The target is a YbgC/FadM family acyl-CoA thioesterase from Alphaproteobacteria.

Target sequence (residues cited without a prefix): MKNHSMNIRVYYEDTDLGGVVYYANYLRFIERARSEWIREIGIDQIKMRDDEKIIFVVTKLKADYLVPASFDDVLTIASKIKVVSPVRAYFYQNIYRGEELLFKAEVCSSNTHC

Starting antibody Fv (H: for heavy, L: for light, each chain numbered sequentially): VH: QVQLQESGPGLVKPSETLSLTCTVSGFRKKKDYFHWVRQAPGKGLEWLGVIRTGGATHYNTPFTSRLTISVDTSKNQFSLKLSSVTAADTAVYYCARVDEEGKRHWGQGTLVTVSS VL: EIVLTQSPDFQSVTPKEKVTITCRASQSFWDFLHWYQQKPDQSPKLLIKHEFILVSGIPSRFSGSGSGTDFTLTINSLEAEDAATYYCQQFKNGPRTFGQGTKLEIK

Predicted starting complex, target first:
Amino acid sequence: MKNHSMNIRVYYEDTDLGGVVYYANYLRFIERARSEWIREIGIDQIKMRDDEKIIFVVTKLKADYLVPASFDDVLTIASKIKVVSPVRAYFYQNIYRGEELLFKAEVCSSNTHC
Amino acid sequence: QVQLQESGPGLVKPSETLSLTCTVSGFRKKKDYFHWVRQAPGKGLEWLGVIRTGGATHYNTPFTSRLTISVDTSKNQFSLKLSSVTAADTAVYYCARVDEEGKRHWGQGTLVTVSS
Amino acid sequence: EIVLTQSPDFQSVTPKEKVTITCRASQSFWDFLHWYQQKPDQSPKLLIKHEFILVSGIPSRFSGSGSGTDFTLTINSLEAEDAATYYCQQFKNGPRTFGQGTKLEIK
């Protein structure tokens, strides 16, 4: 499974007083997407393999904040993974409102040995 | 659900203005995008332009001098005007709406023939 | 302006085969590509949004992927009803463009 998507709705708890998503909460949105994806990968891997799960620890993050999200927006989080070694992978995560790209991030992760 | 219907004259004379209206039923969201796309007979799809609910527009480069897209939110309509038409503008014209989730809703298309 | 070039322009295909259609962009953009199916005398139908997201109601035999400027639509185990013209579309901020189309016909 090389890609994943999920939707979220922006609630007031995600925004500042002006109803705009607080910048740090974009990181929470993409983390939630990675967590749901890892859960799905673990389920699939158990069906196909008996002994190993992928565990990722974030070591570096680059983010571009392009257009603000607001209260009551419905956002699509589109995620891709590129595994470059047994211990390193990159996540490429975009957040959309409809067609509009609001946020993009590159997240470098390391596999931890289990 | 959202439905779109194109309307306007099926025949336009060369050098005149092609004028089409798209009526949107089930309209609800303030952040929608409304597109015009055309397809000449036997050819591929050609994007003309987009208007956001707030009125901001973007036009495909070859059409910037001839194309106007407008929206009337009180009537749930958006319109296309293409000036100085030639036979090359003969096509099926489609309107489309992109909602906040990225879903696209298309009209059925209307053929406009440019002929003397 | 981004120019999208599809390959092939036309392909005659056998049912149950795997079919791959490519779309190459003149410059890089991330996760903006859509794939459409159009049958004769019908409006285009969105299959894949944002490169790989399968639209609800579209059969799982359709999938999309991409790397850099090269994007693919894959039909695993073609069905007769998949005979149609397929278009890629980008919508990076500003002008939207379509590829020239790829027509699939059944052998």
């Amino acid at each position: 499974m090389k890609n994943h998507s999920m939707n979220i709705r922006v609630y007031y708890e995600d925004t500042d007083l002006g109803g705009v998503v607080y910048y740090a909460n974009y990181l929470r949105f993409i983390e939630r997407a990675r967590s749901e994806w890892i859960r799905e990968i673990g389920i699939d891997q158990i069906k196909m393999r008996d002994d190993e799960k992928i565990i990722f620890v974030v070591t570096k993050l680059k983010a571009d904040y392009l257009v603000p999200a607001s209260f009551d927006d419905v956002l699509t989080i589109a995620s891709k993974i590129k595994v470059v070694s047994p211990v390193r992978a990159y996540f490429y995560q975009n957040i959309y409102r409809g067609e509009e790209l609001l946020f993009k991030a590159e997240v470098c992760s390391s596999n931890t040995h289990c | 659900q959202v439905q779109l219907q194109e309307s306007g004259p099926g025949l336009v004379k060369p050098s005149e203005t092609l004028s089409l209206t798209c009526t949107v039923s089930g309209f609800r969201k303030k952040k929608d995008y409304f597109h015009w796309v055309r397809q000449a007979p036997g050819k591929g799809l050609e994007w003309l332009g987009v208007i956001r609910t707030g009125g901001a527009t973007h036009y495909n480069t070859p059409f910037t001098s001839r194309l106007t897209i407008s929206v009337d939110t009180s009537k749930n309509q958006f319109s296309l005007k293409l000036s100085s038409v030639t036979a090359a503008d003969t096509a099926v014209y489609y309107c489309a709406r992109v909602d906040e989730e990225g879903k696209r809703h298309w009209g059925q298309g209307t053929l406009v023939t440019v002929s003397s | 302006e981004i120019v999208l070039t599809q390959s092939p322009d036309f392909q005659s295909v056998t049912p149950k085969e795997k079919v791959t259609i490519t779309c190459r962009a003149s410059q890089s953009f991330w996760d903006f590509l859509h794939w459409y199916q159009q049958k004769p005398d019908q409006s285009p139908k969105l299959l894949i949004k944002h490169e790989f997201i399968l639209v609800s109601g579209i059969p799982s035999r359709f999938s999309g992927s991409g790397s850099g400027t090269d994007f693919t639509l894959t039909i695993n185990s073609l069905e007769a009803e998949d005979a149609a013209t397929y278009y890629c579309q980008q919508f990076k901020n500003g002008p939207r463009t379509f590829g020239q189309g790829t027509k699939l016909e059944i052998k």

Every structure and binding outcome here is a computed prediction, and nothing has been measured.

The first mutation, L:D31F in CDR-L1, is predicted to make the Fv bind the target far better. The aspartate only grazes N94 and Y96, whereas the phenylalanine lies against A78, S79, K80 and N94 on the target's strands. A broad nonpolar ring probably covers this surface better than a short carboxylate that prefers to stay in water. Elsewhere, L:W30 picks up Y92, H:E100 shifts from V74 to R97, and L:H34 replaces H:H35 as a hydrogen-bond partner of E99. This variant becomes the parent.

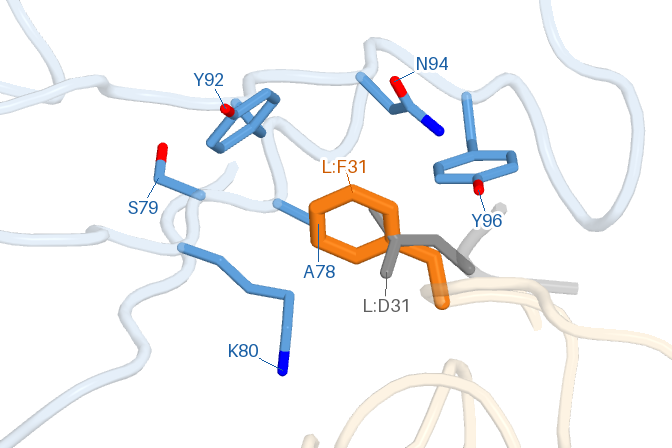
L:D31F beside A78, S79, K80, Y92, N94 and Y96, with the old side chain in gray, the new one in orange and target residues in blue. Each close-up shows one of several predicted models, with close polar atoms joined by dashes; the text goes by what most predictions agree on, which may be fewer bonds.

The L:R96G variant, in CDR-L3, is expected to associate far less readily than the parent. The arginine forms a salt bridge with E99, which sits in a target loop, and with glycine there the complex cannot be modelled reliably. Losing that charge pair is a likely cause, and the missing bulk and looser backbone may add to it. The arginine stays.

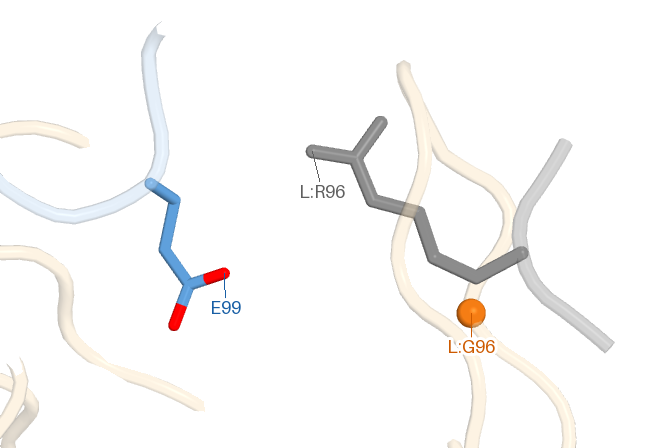
L:R96G shown with target residue E99.

The binder bearing H:K31R in CDR-H1 and L:I53L in CDR-L2 is predicted to underperform the parent by a wide margin. In the parent, H:K31 makes a salt bridge with D73 while resting against the like-charged R97, and L:I53 contacts S5. Both swaps look conservative, yet the variant has no dependable binding pose. This pair alone cannot show which is responsible, and neither is kept.

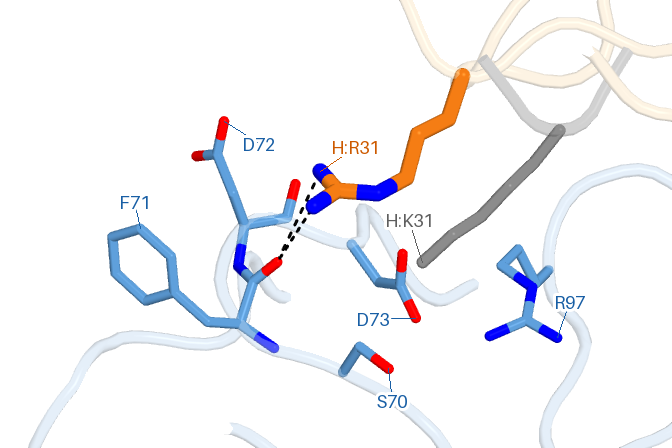
H:K31R shown with S70, F71, D72, D73 and R97.

With H:K31T and the CDR-L1 mutation L:H34Y, modelled affinity comes out far behind the parent's. Threonine cannot reproduce the lysine's salt bridge to D73, and tyrosine may be too large for the spot where L:H34 touches and hydrogen-bonds to E99. There is no trustworthy structure to check either idea against, and both mutations are dropped.

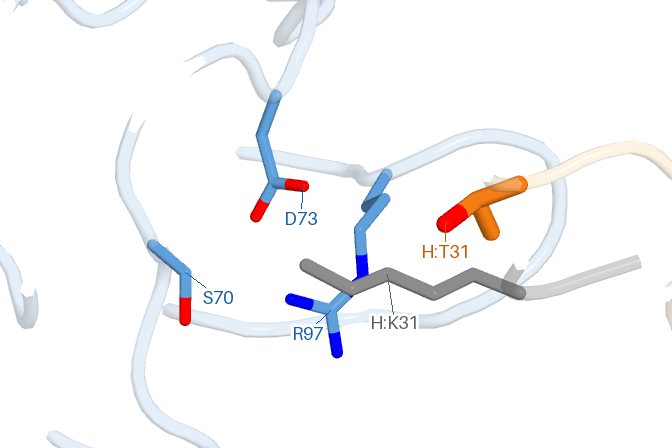
H:K31T shown with S70, D73 and R97.

L:F31L is predicted to make the Fv bind worse. Leucine still reaches K80 and N94 and also touches Y96, but it gives up A78 and S79. Hydrophobicity alone seems insufficient here, with a flat ring spanning the strands better than a smaller, branched side chain. The parent keeps its phenylalanine.

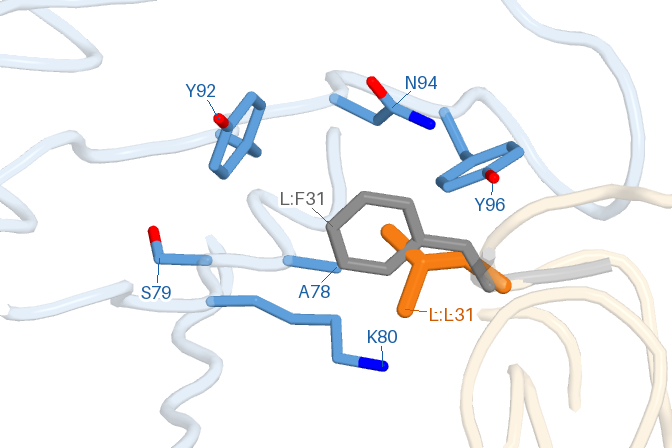
L:F31L shown with A78, S79, K80, Y92, N94 and Y96.

The variant combining L:F32Y in CDR-L1 with L:H50Y in CDR-L2 is computed to associate far less readily than the parent. L:F32 normally sits against Y96 and L101, while L:H50 contacts Y96 and hydrogen-bonds to the G98 backbone. The double tyrosine variant finds no convincing placement. Crowding around Y96 or loss of the backbone hydrogen bond could explain that, but the two mutations cannot be separated here. The parent is unchanged.

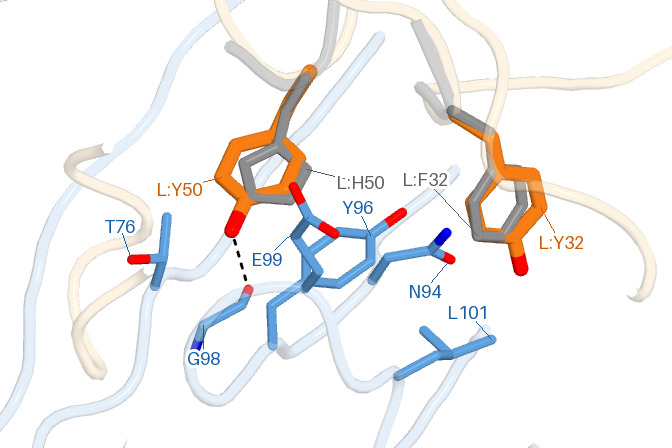
L:H50Y and L:F32Y shown with T76, N94, Y96, G98, E99 and L101.

The binder bearing only L:I53L falls far short of the parent in the predictions. Isoleucine rests on S5, and with leucine the binding pose is again unresolved. Branching at the beta carbon may matter for the local fit, though this small contact does not really explain so large a loss. The mutation is discarded. It could account for the earlier result with H:K31R, so that arginine's own effect remains unknown.

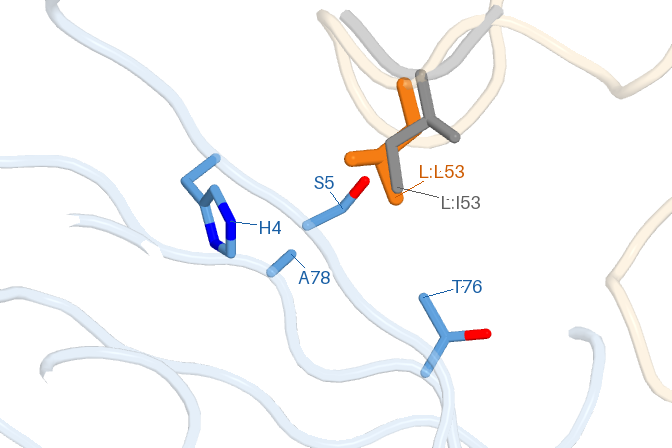
L:I53L shown with target residues H4, S5, T76 and A78.

For H:V98Y in CDR-H3 plus L:F91K in CDR-L3, predicted affinity ends up far behind the parent's. Both original side chains are nonpolar and press against E99. The variant adds bulk at one position and charge at the other, and no reliable complex emerges. A disturbed fit around E99 is a reasonable guess, and neither mutation goes forward.

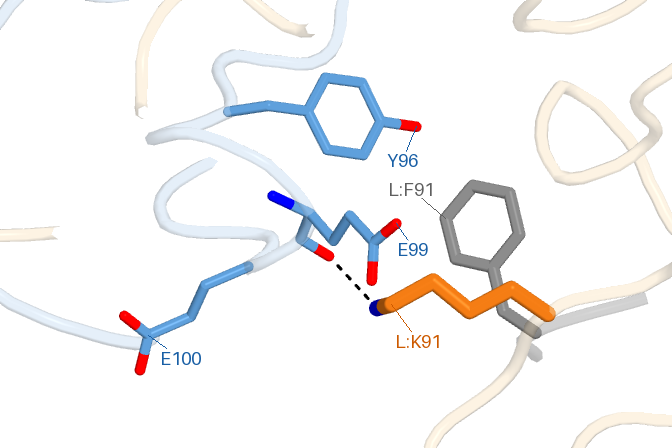
L:F91K shown with Y96, E99 and E100.

H:K31H is predicted to make the Fv bind better. Histidine keeps the contact with R97, while both the D73 salt bridge and the close approach of two positive charges disappear. A mostly neutral ring is plausibly a better neighbor for that arginine, enough to outweigh the lost bridge. This variant becomes the parent.

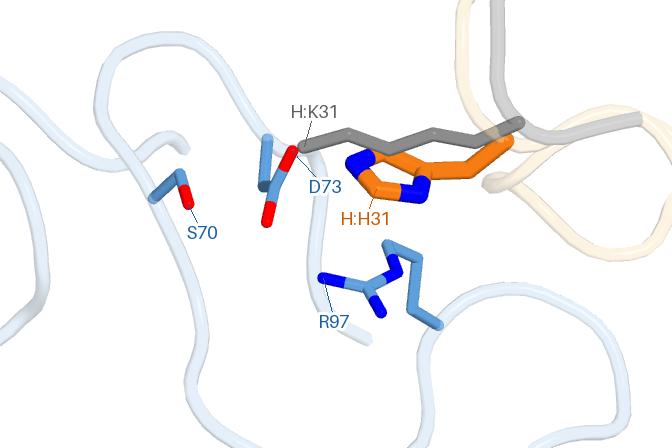
H:K31H shown with S70, D73 and R97.

The variant with H:R52Y in CDR-H2 and L:R96H is expected to associate less readily than this parent. The arginines form salt bridges with E100 and E99, respectively, and neither replacement holds a lasting target contact. Packing of H:Y33 against E100 and of H:E100 against R97 also goes. In return, H:R52's repulsion with R97 is removed, H:H35 hydrogen-bonds to E99, and L:G66 gains a backbone hydrogen bond with K80. Apparently that is too little compensation, so both arginines stay.

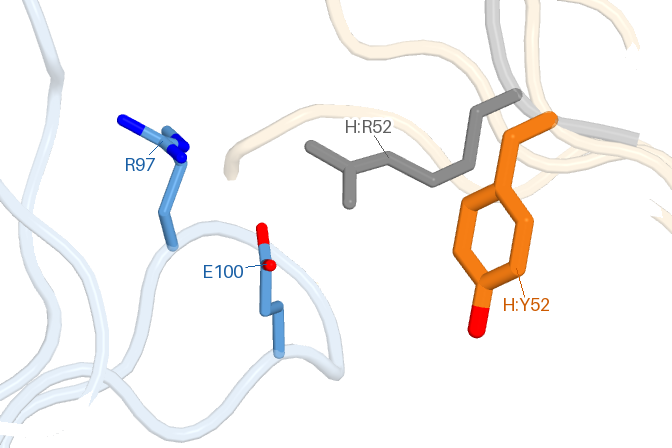
H:R52Y shown with R97 and E100.

The binder bearing L:F91K alone is predicted to underperform the parent badly. The lysine does form a salt bridge with E99, where the phenylalanine simply packed, and H:Y33 and H:H35 gain contacts with E99 too. However, L:F31 and L:F32 both lose Y96, with L:F31 picking up Y92, and H:E101 leaves V74. The ring at L:F91 may support the aromatic cluster around Y96, which an extra charge pair cannot replace. The phenylalanine is retained.

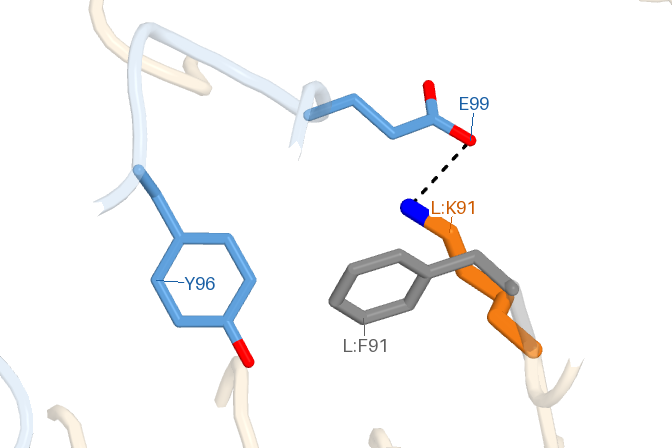
L:F91K shown with Y96 and E99.

With H:R104Q in CDR-H3, computed affinity comes out about even with the parent's. The salt bridge to E99 becomes a hydrogen bond, so a neutral polar partner seems adequate here. H:Y33 and H:R52 also lose their interactions with target E100, suggesting that those are not essential. With no clear gain, the parent stands.

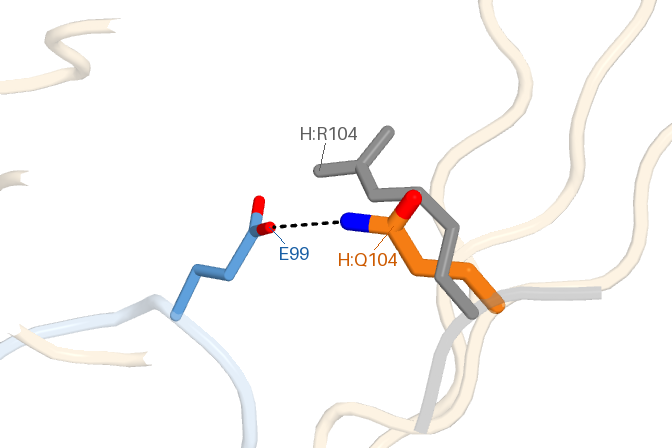
H:R104Q shown with E99.

H:D99N, also in CDR-H3, makes essentially no difference to predicted binding. Aspartate and asparagine both only brush G98, so the charge probably has little to do at the interface. The mutation is not adopted.

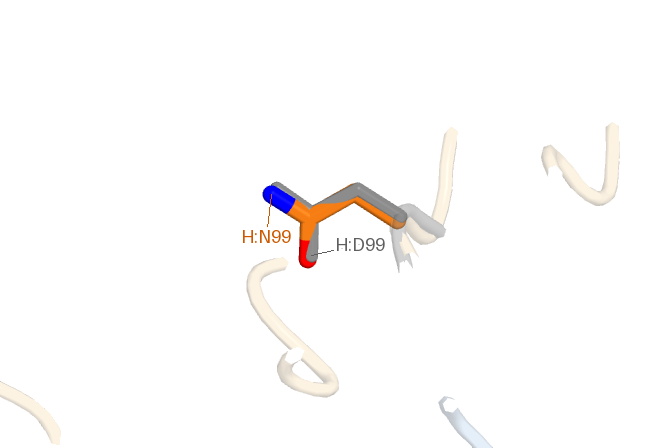
H:D99N, with no target residue near enough to draw.

The L:F31Y and L:F32Y variant is modelled as associating less readily than the parent. L:Y31 adds hydrogen bonds to the backbones of A78 and Y92 and still contacts A78, K80 and N94, but it loses the parent's contacts with S79 and Y96. L:Y32 keeps Y96 and loses L101. The hydroxyls may pull the rings out of their best packing, though neither mutation can be singled out. Both phenylalanines stay.

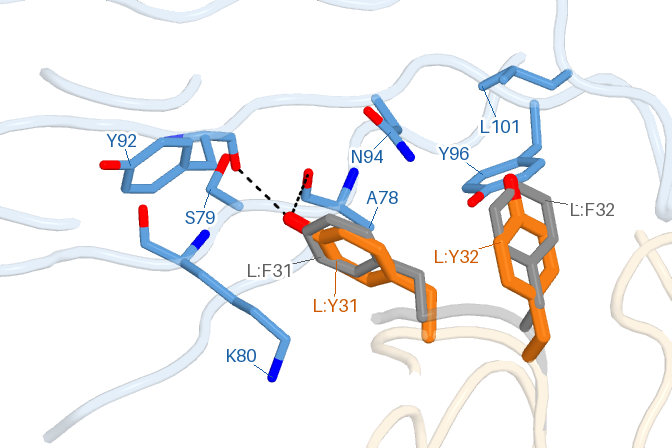
L:F31Y and L:F32Y shown with A78, S79, K80, Y92, N94, Y96 and L101.

The binder bearing H:Y33T in CDR-H1 and L:W30I in CDR-L1 is predicted to outperform the parent. Threonine gives up the tyrosine's hydrogen bond and packing with E100 and makes no consistent target contact, while isoleucine touches K80 and Y92 just as tryptophan did. Meanwhile, L:F52 gains S5 and L:F91 gains Y96. Smaller side chains may let the light chain settle more closely, but the credit belongs to the pair. Both are carried forward.

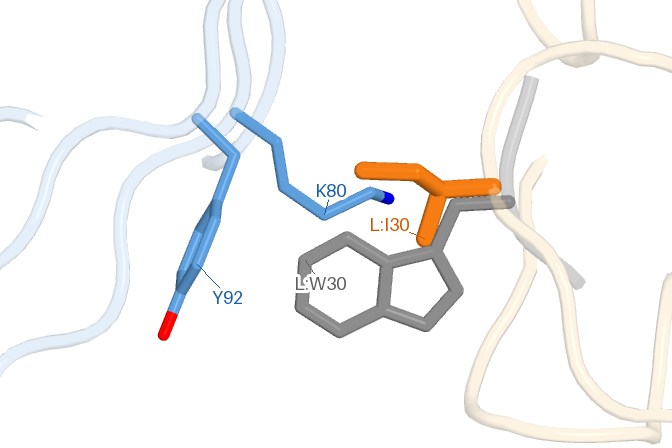
L:W30I shown with K80 and Y92.

The predicted affinity of the H:D99Q variant comes out roughly level with the new parent's. Despite its extra length, glutamine only skims G98, as aspartate does. This fits the asparagine result, and the aspartate stays.

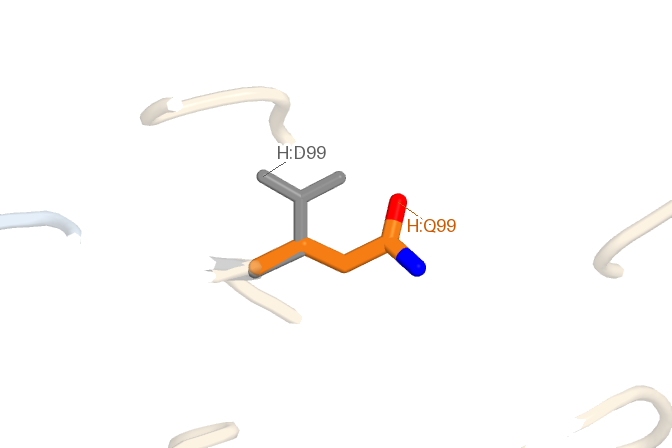
H:D99Q, with no target residue close enough to be shown.

The best design overall carries L:D31F, H:K31H, H:Y33T and L:W30I. It is predicted to bind far better than the starting Fv, and its interface is modelled with confidence.

Final sequence: VH: QVQLQESGPGLVKPSETLSLTCTVSGFRKKHDTFHWVRQAPGKGLEWLGVIRTGGATHYNTPFTSRLTISVDTSKNQFSLKLSSVTAADTAVYYCARVDEEGKRHWGQGTLVTVSS VL: EIVLTQSPDFQSVTPKEKVTITCRASQSFIFFLHWYQQKPDQSPKLLIKHEFILVSGIPSRFSGSGSGTDFTLTINSLEAEDAATYYCQQFKNGPRTFGQGTKLEIK

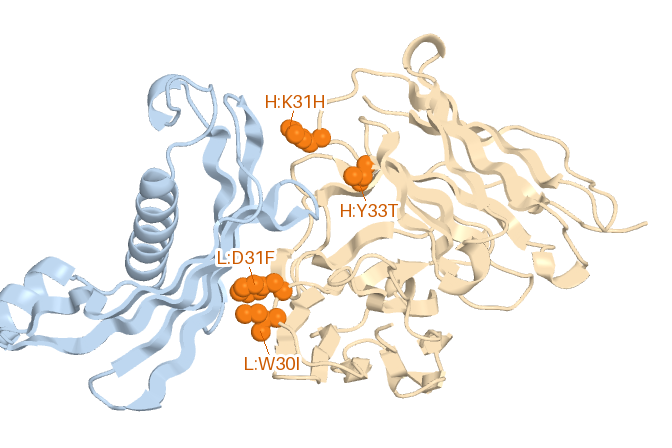
The whole final complex, with the target in pale blue, the binder in pale orange and the side chains that differ from the start as orange spheres.

Against this target, the predictions favor nonpolar light-chain side chains fitted closely to the strands. The clearest case is L:F31, which covers A78, S79, K80, N94 and Y96 and fares better than aspartate or leucine. L:F32, L:H50 and L:F91 surround Y96, and L:I53 sits on S5. L:F52 packing and the L:E51 salt bridge to K80 extend this surface, although neither position is varied here.

The other focus is target E99, held by L:R96, L:H34 and H:R104 and flanked by H:V98 and L:F91. The predictions favor keeping the L:R96 arginine and the L:F91 ring, while H:R104 tolerates glutamine. Beside R97 they prefer histidine to lysine at H:31. The smaller H:T33 and L:I30 are favored as a pair, and H:D99 accepts either amide.

On the same predicted evidence, avoid leucine at L:53, lysine at L:91, glycine at L:96, and paired tyrosine swaps around Y96. Be wary of any new salt bridge or hydrogen bond that comes at the expense of the aromatic packing.